Side chains at the interface of a minibinder and tRNA-specific adenosine deaminase

A phenylalanine lies among the charged side chains of a helix near the N-terminus of our target, tRNA-specific adenosine deaminase. Together with methionine, proline, leucine and isoleucine residues in and beside a C-terminal helix, it offers a nonpolar surface bordered by lysines, arginines and glutamates. We examine a ranked series of variants of an 89-residue minibinder against this site. All structures and binding effects described here are computed predictions, and none has been measured.

Target sequence: MTSIKNNHEKWMKAAFREAEKAFEQDEVPIGAVVVKNGIIIGRGYNQCESLNDPTAHAEIIAITSAANTIKNWRLKDCQLYVTKEPCPMCAGALVNARINMVVFGMYDEKEGCCGSLYQLCRDNRFKHQLTVKGGIMEDPCTLIIHEFFKKQRKKD

Starting binder: MDRTAQVGDAHVLVLFSGDFKVLLVFVQFTRKDDFFYVTYDLRRLSRRASRRIYRQMFEEVKEAAKRSKDAEEARRAVDEIFRRVLAEQ

Co-folded model of the target and the binder:
């Protein structure tokens, strides 16, 4: 059996629990955590609707939280785990924050900028590049998103 | 989600996707930081049968998680529950 969890699944599970919080708040269920030295130092879930803020994505909230925790906007030696492939805004934020690695669950073929539509995280034209890994806990991350939008269609 | 619950130290999510014809079970034991997830293929079942499985699985998985000491034990119980519930269809 493949029930032995690797380090990536442990942290993605934490991001998935943040995504469930978003779902409970009637928000697109995307969650994120920032990890440094085996410790979660920042968490976030999507809050665009509740905050009336188009930038209140899980990744932005998590990196802001992490920066406050370590008192440094540079998140060197940090890994970000997020349940859905970062959009253009968030991929750029990860580069700006100097994050070493992003790990995501669900691929976003339409807006994903960590490999699907574009690859901003490994573009040599920027001052910083980071390691990118997708597909961790992909099935749960994908299913929670699709269930959310199915629920929204029934409301209309 | 209608199919989430906290039973003791266990967080339980059971999710049915009609579009993918898949049942997801996710269980996490919070204090132990121990968890599993599993997906079951429902493509060979009618929509009505799939919905019956979904409802029954949520109730039975809650009880299994409550009785289980860890994710390994819970995972085995959930697999056995699914096999039995599927056979009853």
């Amino acid at each position: 059996m493949t029930s032995i969890k690797n380090n990536h699944e442990k942290w993605m599970k934490a991001a998935f629990r943040e995504a469930e919080k978003a779902f409970e708040q009637d928000e697109v269920p995307i969650g994120a955590v920032v990890v440094k030295n085996g410790i979660i130092i920042g968490r976030g879930y999507n809050q665009c609707e509740s905050l009336n803020d188009p930038t209140a994505h899980a990744e932005i909230i998590a990196i802001t939280s992490a920066a406050n925790t370590i008192k440094n906007w540079r998140l060197k030696d940090c890994q970000l785990y997020v349940t859905k492939e970062p959009c253009p805004m968030c991929a750029g934020a990860l580069v700006n924050a100097r994050i070493n690695m992003v790990v995501f669950g669900m691929y976003d073929e339409k807006e994903g900028c960590c490999g699907s539509l574009y690859q901003l995280c490994r573009d040599n034209r920027f001052k910083h590049q980071l390691t990118v890994k997708g597909g961790i806990m992909e099935d749960p991350c994908t299913l929670i998103i699709h269930e959310f939008f199915k629920k929204q269609r029934k409301k209309d | 989600m209608d199919r989430t619950a906290q039973v003791g130290d266990a967080h339980v999510l059971v999710l049915f996707s009609g579009d993918f014809k898949v049942l997801l079970v996710f269980v996490q034991f919070t204090r132990k930081d121990d968890f599993f997830y599993v997906t079951y293929d429902l493509r060979r079942l009618s929509r009505r049968a799939s919905r019956r499985i979904y409802r029954q699985m949520f109730e039975e998985v809650k009880e299994a998680a409550k009785r289980s000491k860890d994710a390994e034990e819970a995972r085995r119980a959930v697999d056995e529950i699914f096999r039995r519930v599927l056979a009853e269809q």

The binder presents four strands to the target. Its L13 and F26 rest on that phenylalanine, target F16, while its F35 and Y37 meet target M137 and its F20 and L24 cover target L143. Binder D33 and D19 form salt bridges. Each candidate is made from the baseline, meaning the best design so far, and is judged against it.

We begin with R75Y, in the binder's second helix. The way I see it, this edit is a predicted gain for binding. The arginine has no stable contact with the target, and the tyrosine only grazes target M1, so the contacts do little to explain the improvement. R75Y enters the baseline.

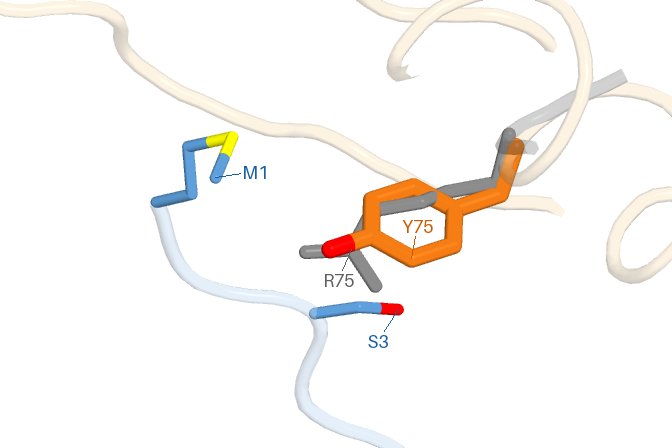
R75Y near target M1 and S3, with the old side chain in gray, the new one in orange and target residues in blue. In every panel, a dashed line is a polar contact in that particular model; the text follows the consensus of the predictions, so the two can differ.

Next comes H11Y+F20K+T39F. Its predicted binding outlook is strongly negative. In the baseline, binder H11 on strand 2 lies against target R17 and hydrogen-bonds to target E20, loop residue F20 covers target L143 and H146, and T39 on strand 4 makes only glancing contact. The candidate cannot be placed on the target with confidence. Putting a charge against a leucine is a plausible cost, but the three edits cannot be separated, and none is kept.

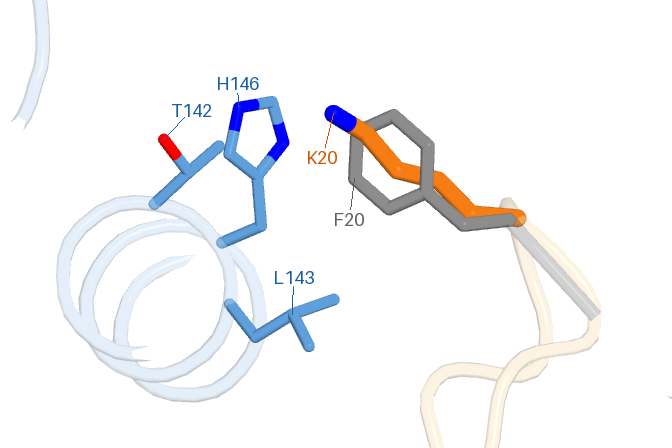
F20K, overlaid on the baseline pose, with target T142, L143 and H146.

Now take F35K, on strand 4. I'd call it a heavy loser for predicted binding. The phenylalanine ring lies against target E9, K13 and M137, whereas the lysine variant has no reliable bound arrangement. A nearby glutamate might seem to invite lysine, but charged residues also have hydrocarbon stems on which a ring can rest. Lysine probably gives up that broad packing and may repel target K13. F35 stays.

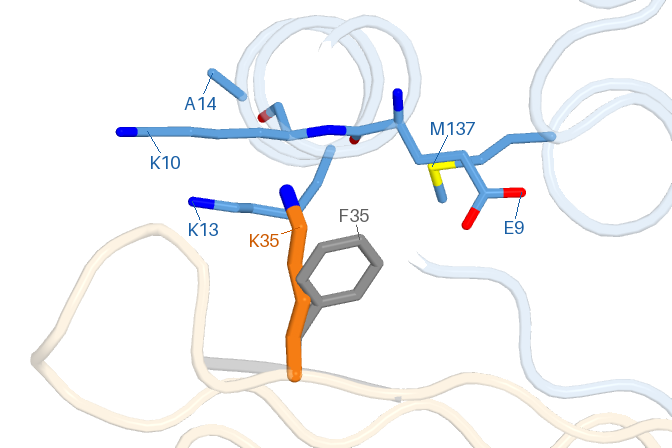
F35K, overlaid on the baseline pose, with target E9, K10, K13 and M137.

Q28N shortens a side chain on strand 3 by one methylene. As I read the prediction, it is a large loss for binding. Glutamine leans on target K13 and hydrogen-bonds to target R17, and with asparagine the binder's placement becomes uncertain. A side chain that is both short and polar may neither reach the arginine nor pack well against the lysine's stem. The baseline is unchanged.

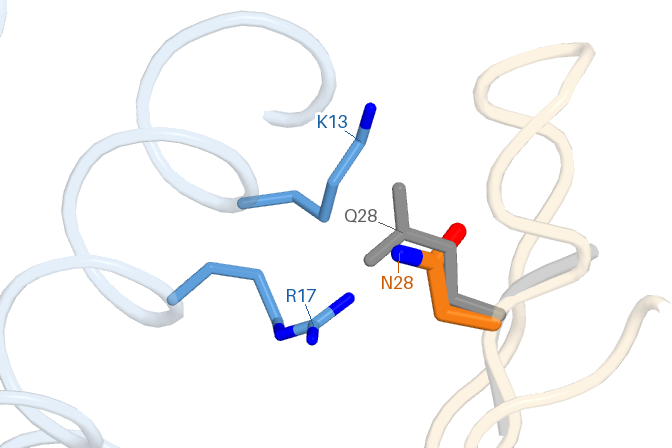
Q28N, overlaid on the baseline pose, with target K13 and R17.

For D2I, on strand 1, the computed binding outlook is positive. The aspartate has no lasting partner, while isoleucine settles against target F23, a natural match of aliphatic and aromatic surfaces. Elsewhere, the backbone of binder M1 gains a hydrogen bond to target E147, binder L13 reaches target E20, and binder V22 meets target L143. The new nonpolar contact may help seat the sheet as a whole. D2I joins R75Y in the baseline.

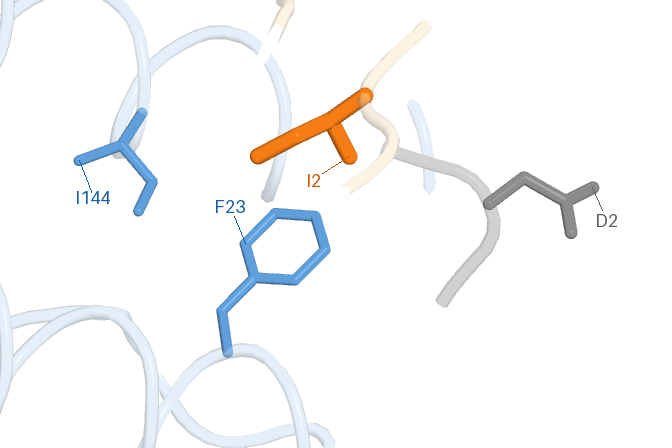
D2I with target F23 and I144, the earlier binder overlaid on the new pose.

L15Y changes a residue on strand 2. I'd call it a loser by a wide margin for modelled binding. Leucine fits against target L143 and E147, and the tyrosine variant yields no trustworthy complex. The likely reading is that a longer, rigid ring with a polar tip does not fit the space that leucine fills. We keep L15.

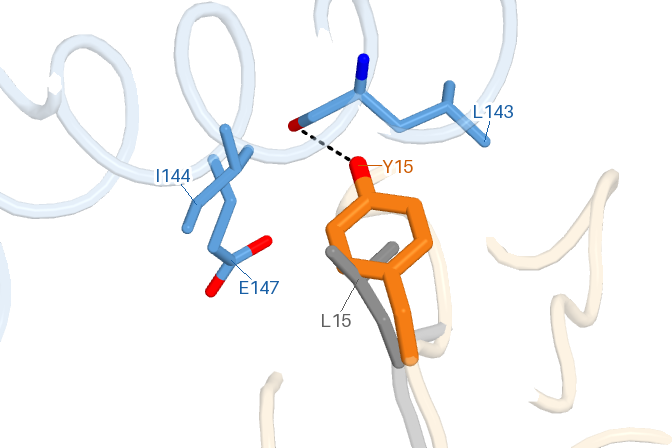
L15Y with target L143, I144 and E147.

F35Q returns us to strand 4 with a neutral, polar side chain. The way I see it, this is a large predicted loss for binding. The ring's contacts with target E9, K13 and M137 give way to a complex too uncertain to interpret. Since glutamine carries no charge, repulsion alone cannot explain both this result and F35K. Their shared problem is probably the missing aromatic surface, and F35 remains.

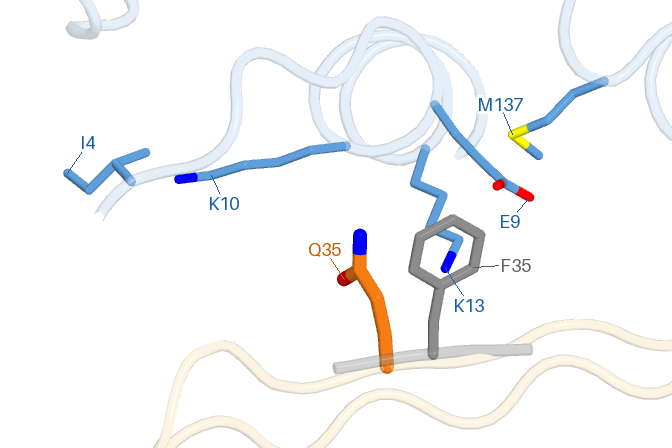
F35Q with target E9, K10, K13 and M137.

D33G removes a side chain from the same strand. Its expected binding outlook is negative. Aspartate forms salt bridges with target K10 and K13, while glycine offers only a backbone hydrogen bond to K13. Binder Q28 also stops packing against target R17. A backbone bond seems a poor substitute for a negative charge beside these lysines, and glycine may loosen the strand. The edit is dropped.

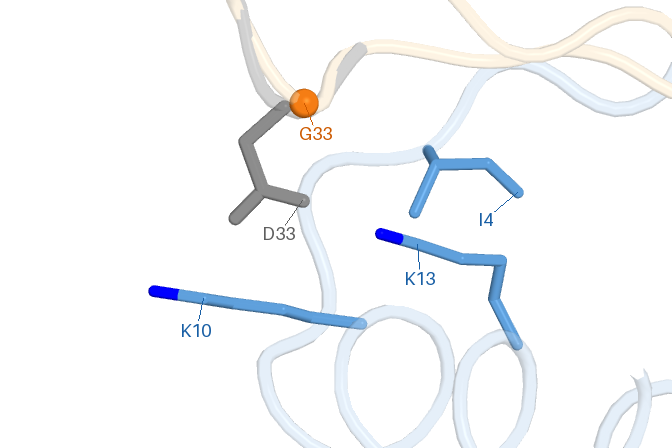
D33G with target I4, K10 and K13.

Consider M1I+F36S+Y37A. I'd call this set a major loser for predicted binding. In the baseline, binder M1 bonds to target E147 through its backbone. On strand 4, binder F36 merely brushes target T2, and binder Y37 covers target M137 and P140. After the edits, no dependable binding mode emerges. Alanine cannot replace the tyrosine's surface, and serine may weaken the binder's own fold, but no single edit can be blamed. All three are set aside.

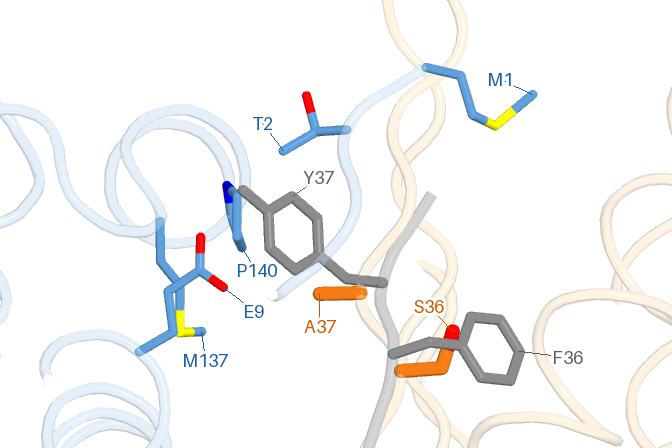
Y37A and F36S with target T2, E9, M137 and P140.

H11W puts a larger ring on strand 2. To my eye, the prediction is a loss for binding. Tryptophan still lies against target R17 and E20 and adds target F16, but the histidine's hydrogen bond to E20 is gone. Binder T4 gains contact with target E20 as binder L13 loses it, binder F26 trades target K13 for M137, and binder V22 leaves target L143. Extra surface apparently does not repay the lost bond and the shifted packing. H11 stays.

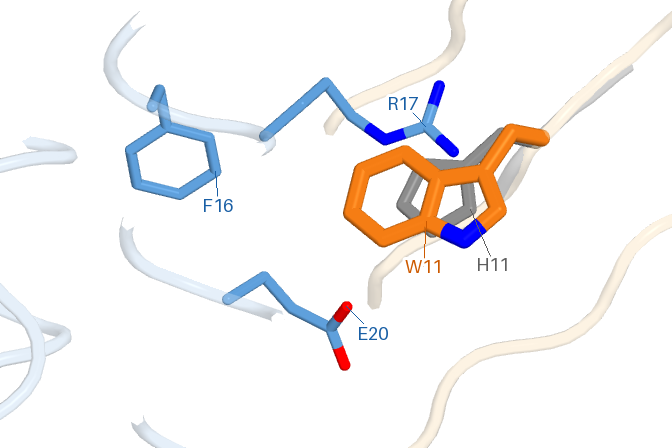
H11W with target F16, R17 and E20.

K21G+Q28L+T30E alters strand 3 and the loop after it. The predicted binding outlook is positive. Binder position 21 has no persistent target contact before or after. Leucine at 28 gives up the hydrogen bond to target R17 but still rests on target K13 and R17. Glutamate at 30 forms a salt bridge with that arginine, where threonine had no regular partner. Binder V22 loses its contact with target L143. Nonpolar carbon along the arginine's stem and an acid at its tip make chemical sense, though the gain belongs to the set. All three edits enter the baseline.

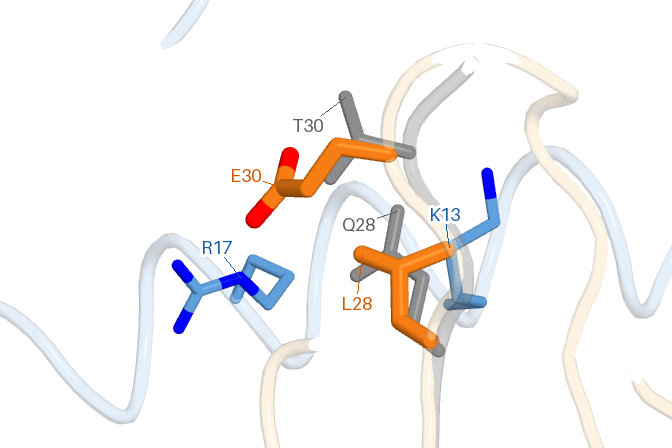
Q28L and T30E with target K13 and R17.

Now consider S17L+F20A+F26K. I'd call it a severe loser for computed binding. Binder S17 only skims target L143 and E147, but binder F20 covers target L143 and H146, and binder F26, on strand 3, lies across target K13, F16 and R17. The candidate finds no convincing position on the target. It removes two rings and brings a lysine toward positive charges, any of which could contribute. The baseline stands.

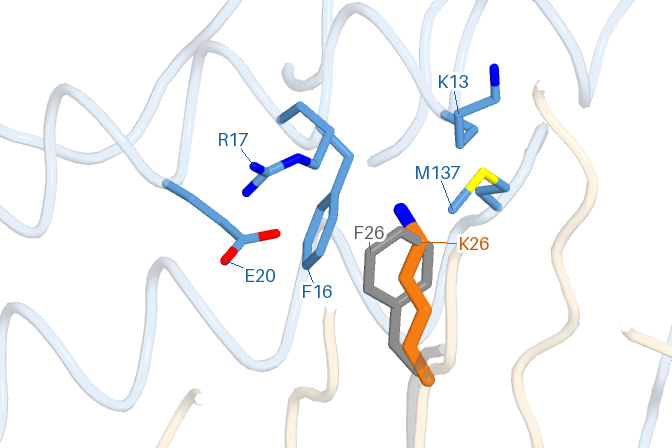
F26K, overlaid on the baseline pose, with target K13, F16, R17 and E20.

F16G+F35V+Y75N replaces three of the binder's aromatic residues. The way I see it, this is a large loss for predicted binding. Binder position 16 grazes target E147 either way, and position 75 has no stable contact in either design. Valine at 35 touches target K13 and bonds to it through the backbone, but misses target E9, K10 and M137. New contacts form around target I144 and E147, while binder H11 loses its bond to target R17, binder F26 leaves that arginine, and binder L28 leaves target K13. This fits a need for a large ring at 35, although glycine in strand 2 or the loss of Y75 may also matter. None is carried forward.

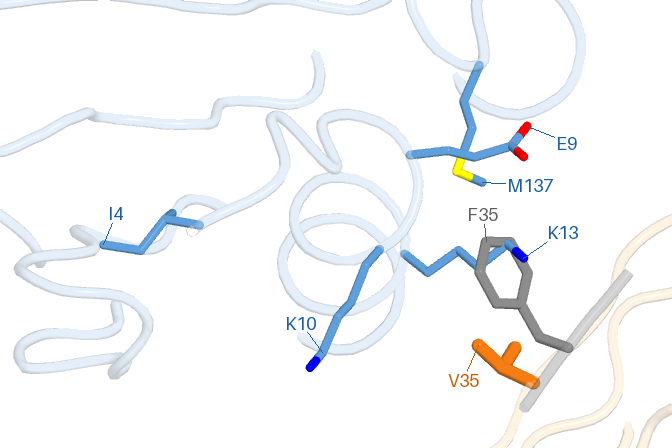
F35V with target E9, K10, K13 and M137.

For L28V, on strand 3, the modelled binding outlook is neutral. Valine keeps contact with target K13 but not R17, and binder H11 loses its hydrogen bond to that arginine. Binder E30 may make these losses affordable. The contrast with asparagine suggests that a short side chain is tolerated if nonpolar, although the two are tested on different baselines. L28 is retained.

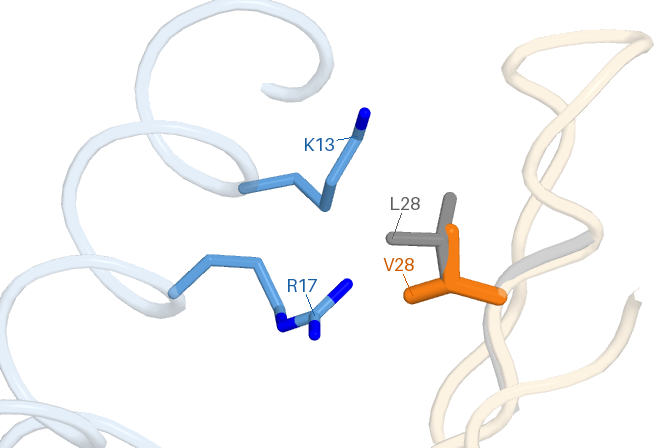
L28V with target K13 and R17.

I2L exchanges one isomer for another on strand 1. I'd call it neutral for predicted binding. Leucine preserves the contact with target F23 and also reaches target I144, with no evident benefit. Either aliphatic shape seems adequate, and the baseline keeps I2.

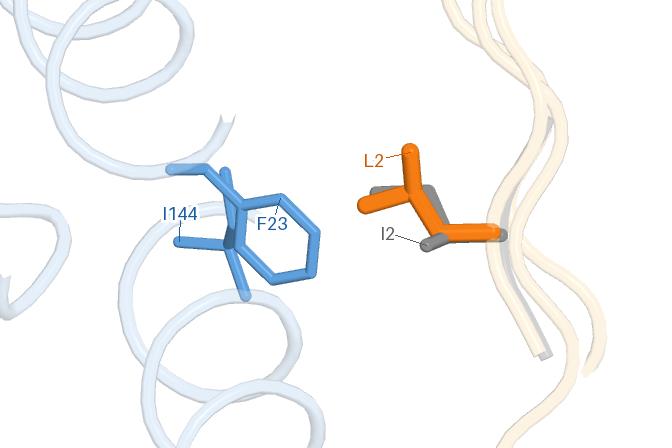
I2L with target F23 and I144.

The best design overall carries D2I+K21G+Q28L+T30E+R75Y. It is predicted to bind far better than the starting binder, and its interface is modelled with confidence.

Final binder: MIRTAQVGDAHVLVLFSGDFGVLLVFVLFERKDDFFYVTYDLRRLSRRASRRIYRQMFEEVKEAAKRSKDAEEAYRAVDEIFRRVLAEQ

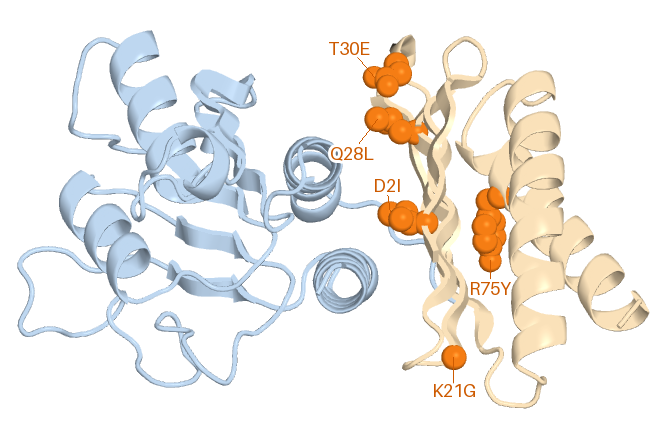
The final complex, with the target in pale blue, the binder in pale orange and side chains that differ from the start as orange spheres.

The predictions favor a sheet that lays aromatic and aliphatic side chains across the target's helices. The clearest case is binder F35, against target M137 and the neighboring E9, K10 and K13. Binder F26 on target F16, F20 on target L143 and H146, and Y37 on target M137 and P140 also appear to carry the interface, though they are tested only in combinations. Leucine suits binder position 15, isoleucine or leucine at 2 covers target F23, and leucine or valine at 28 rests on target K13. Tyrosine at 75 is favored for reasons the contacts leave unclear.

Among the polar positions, the predictions favor histidine at 11, bonded to target E20, and aspartate at 33, paired with target K13. Glutamate at 30, paired with target R17, belongs to a favorable set of edits. They argue against polar or small replacements for the interface rings, bulkier rings at 11 or 15, asparagine at 28, and removing the acid at 33.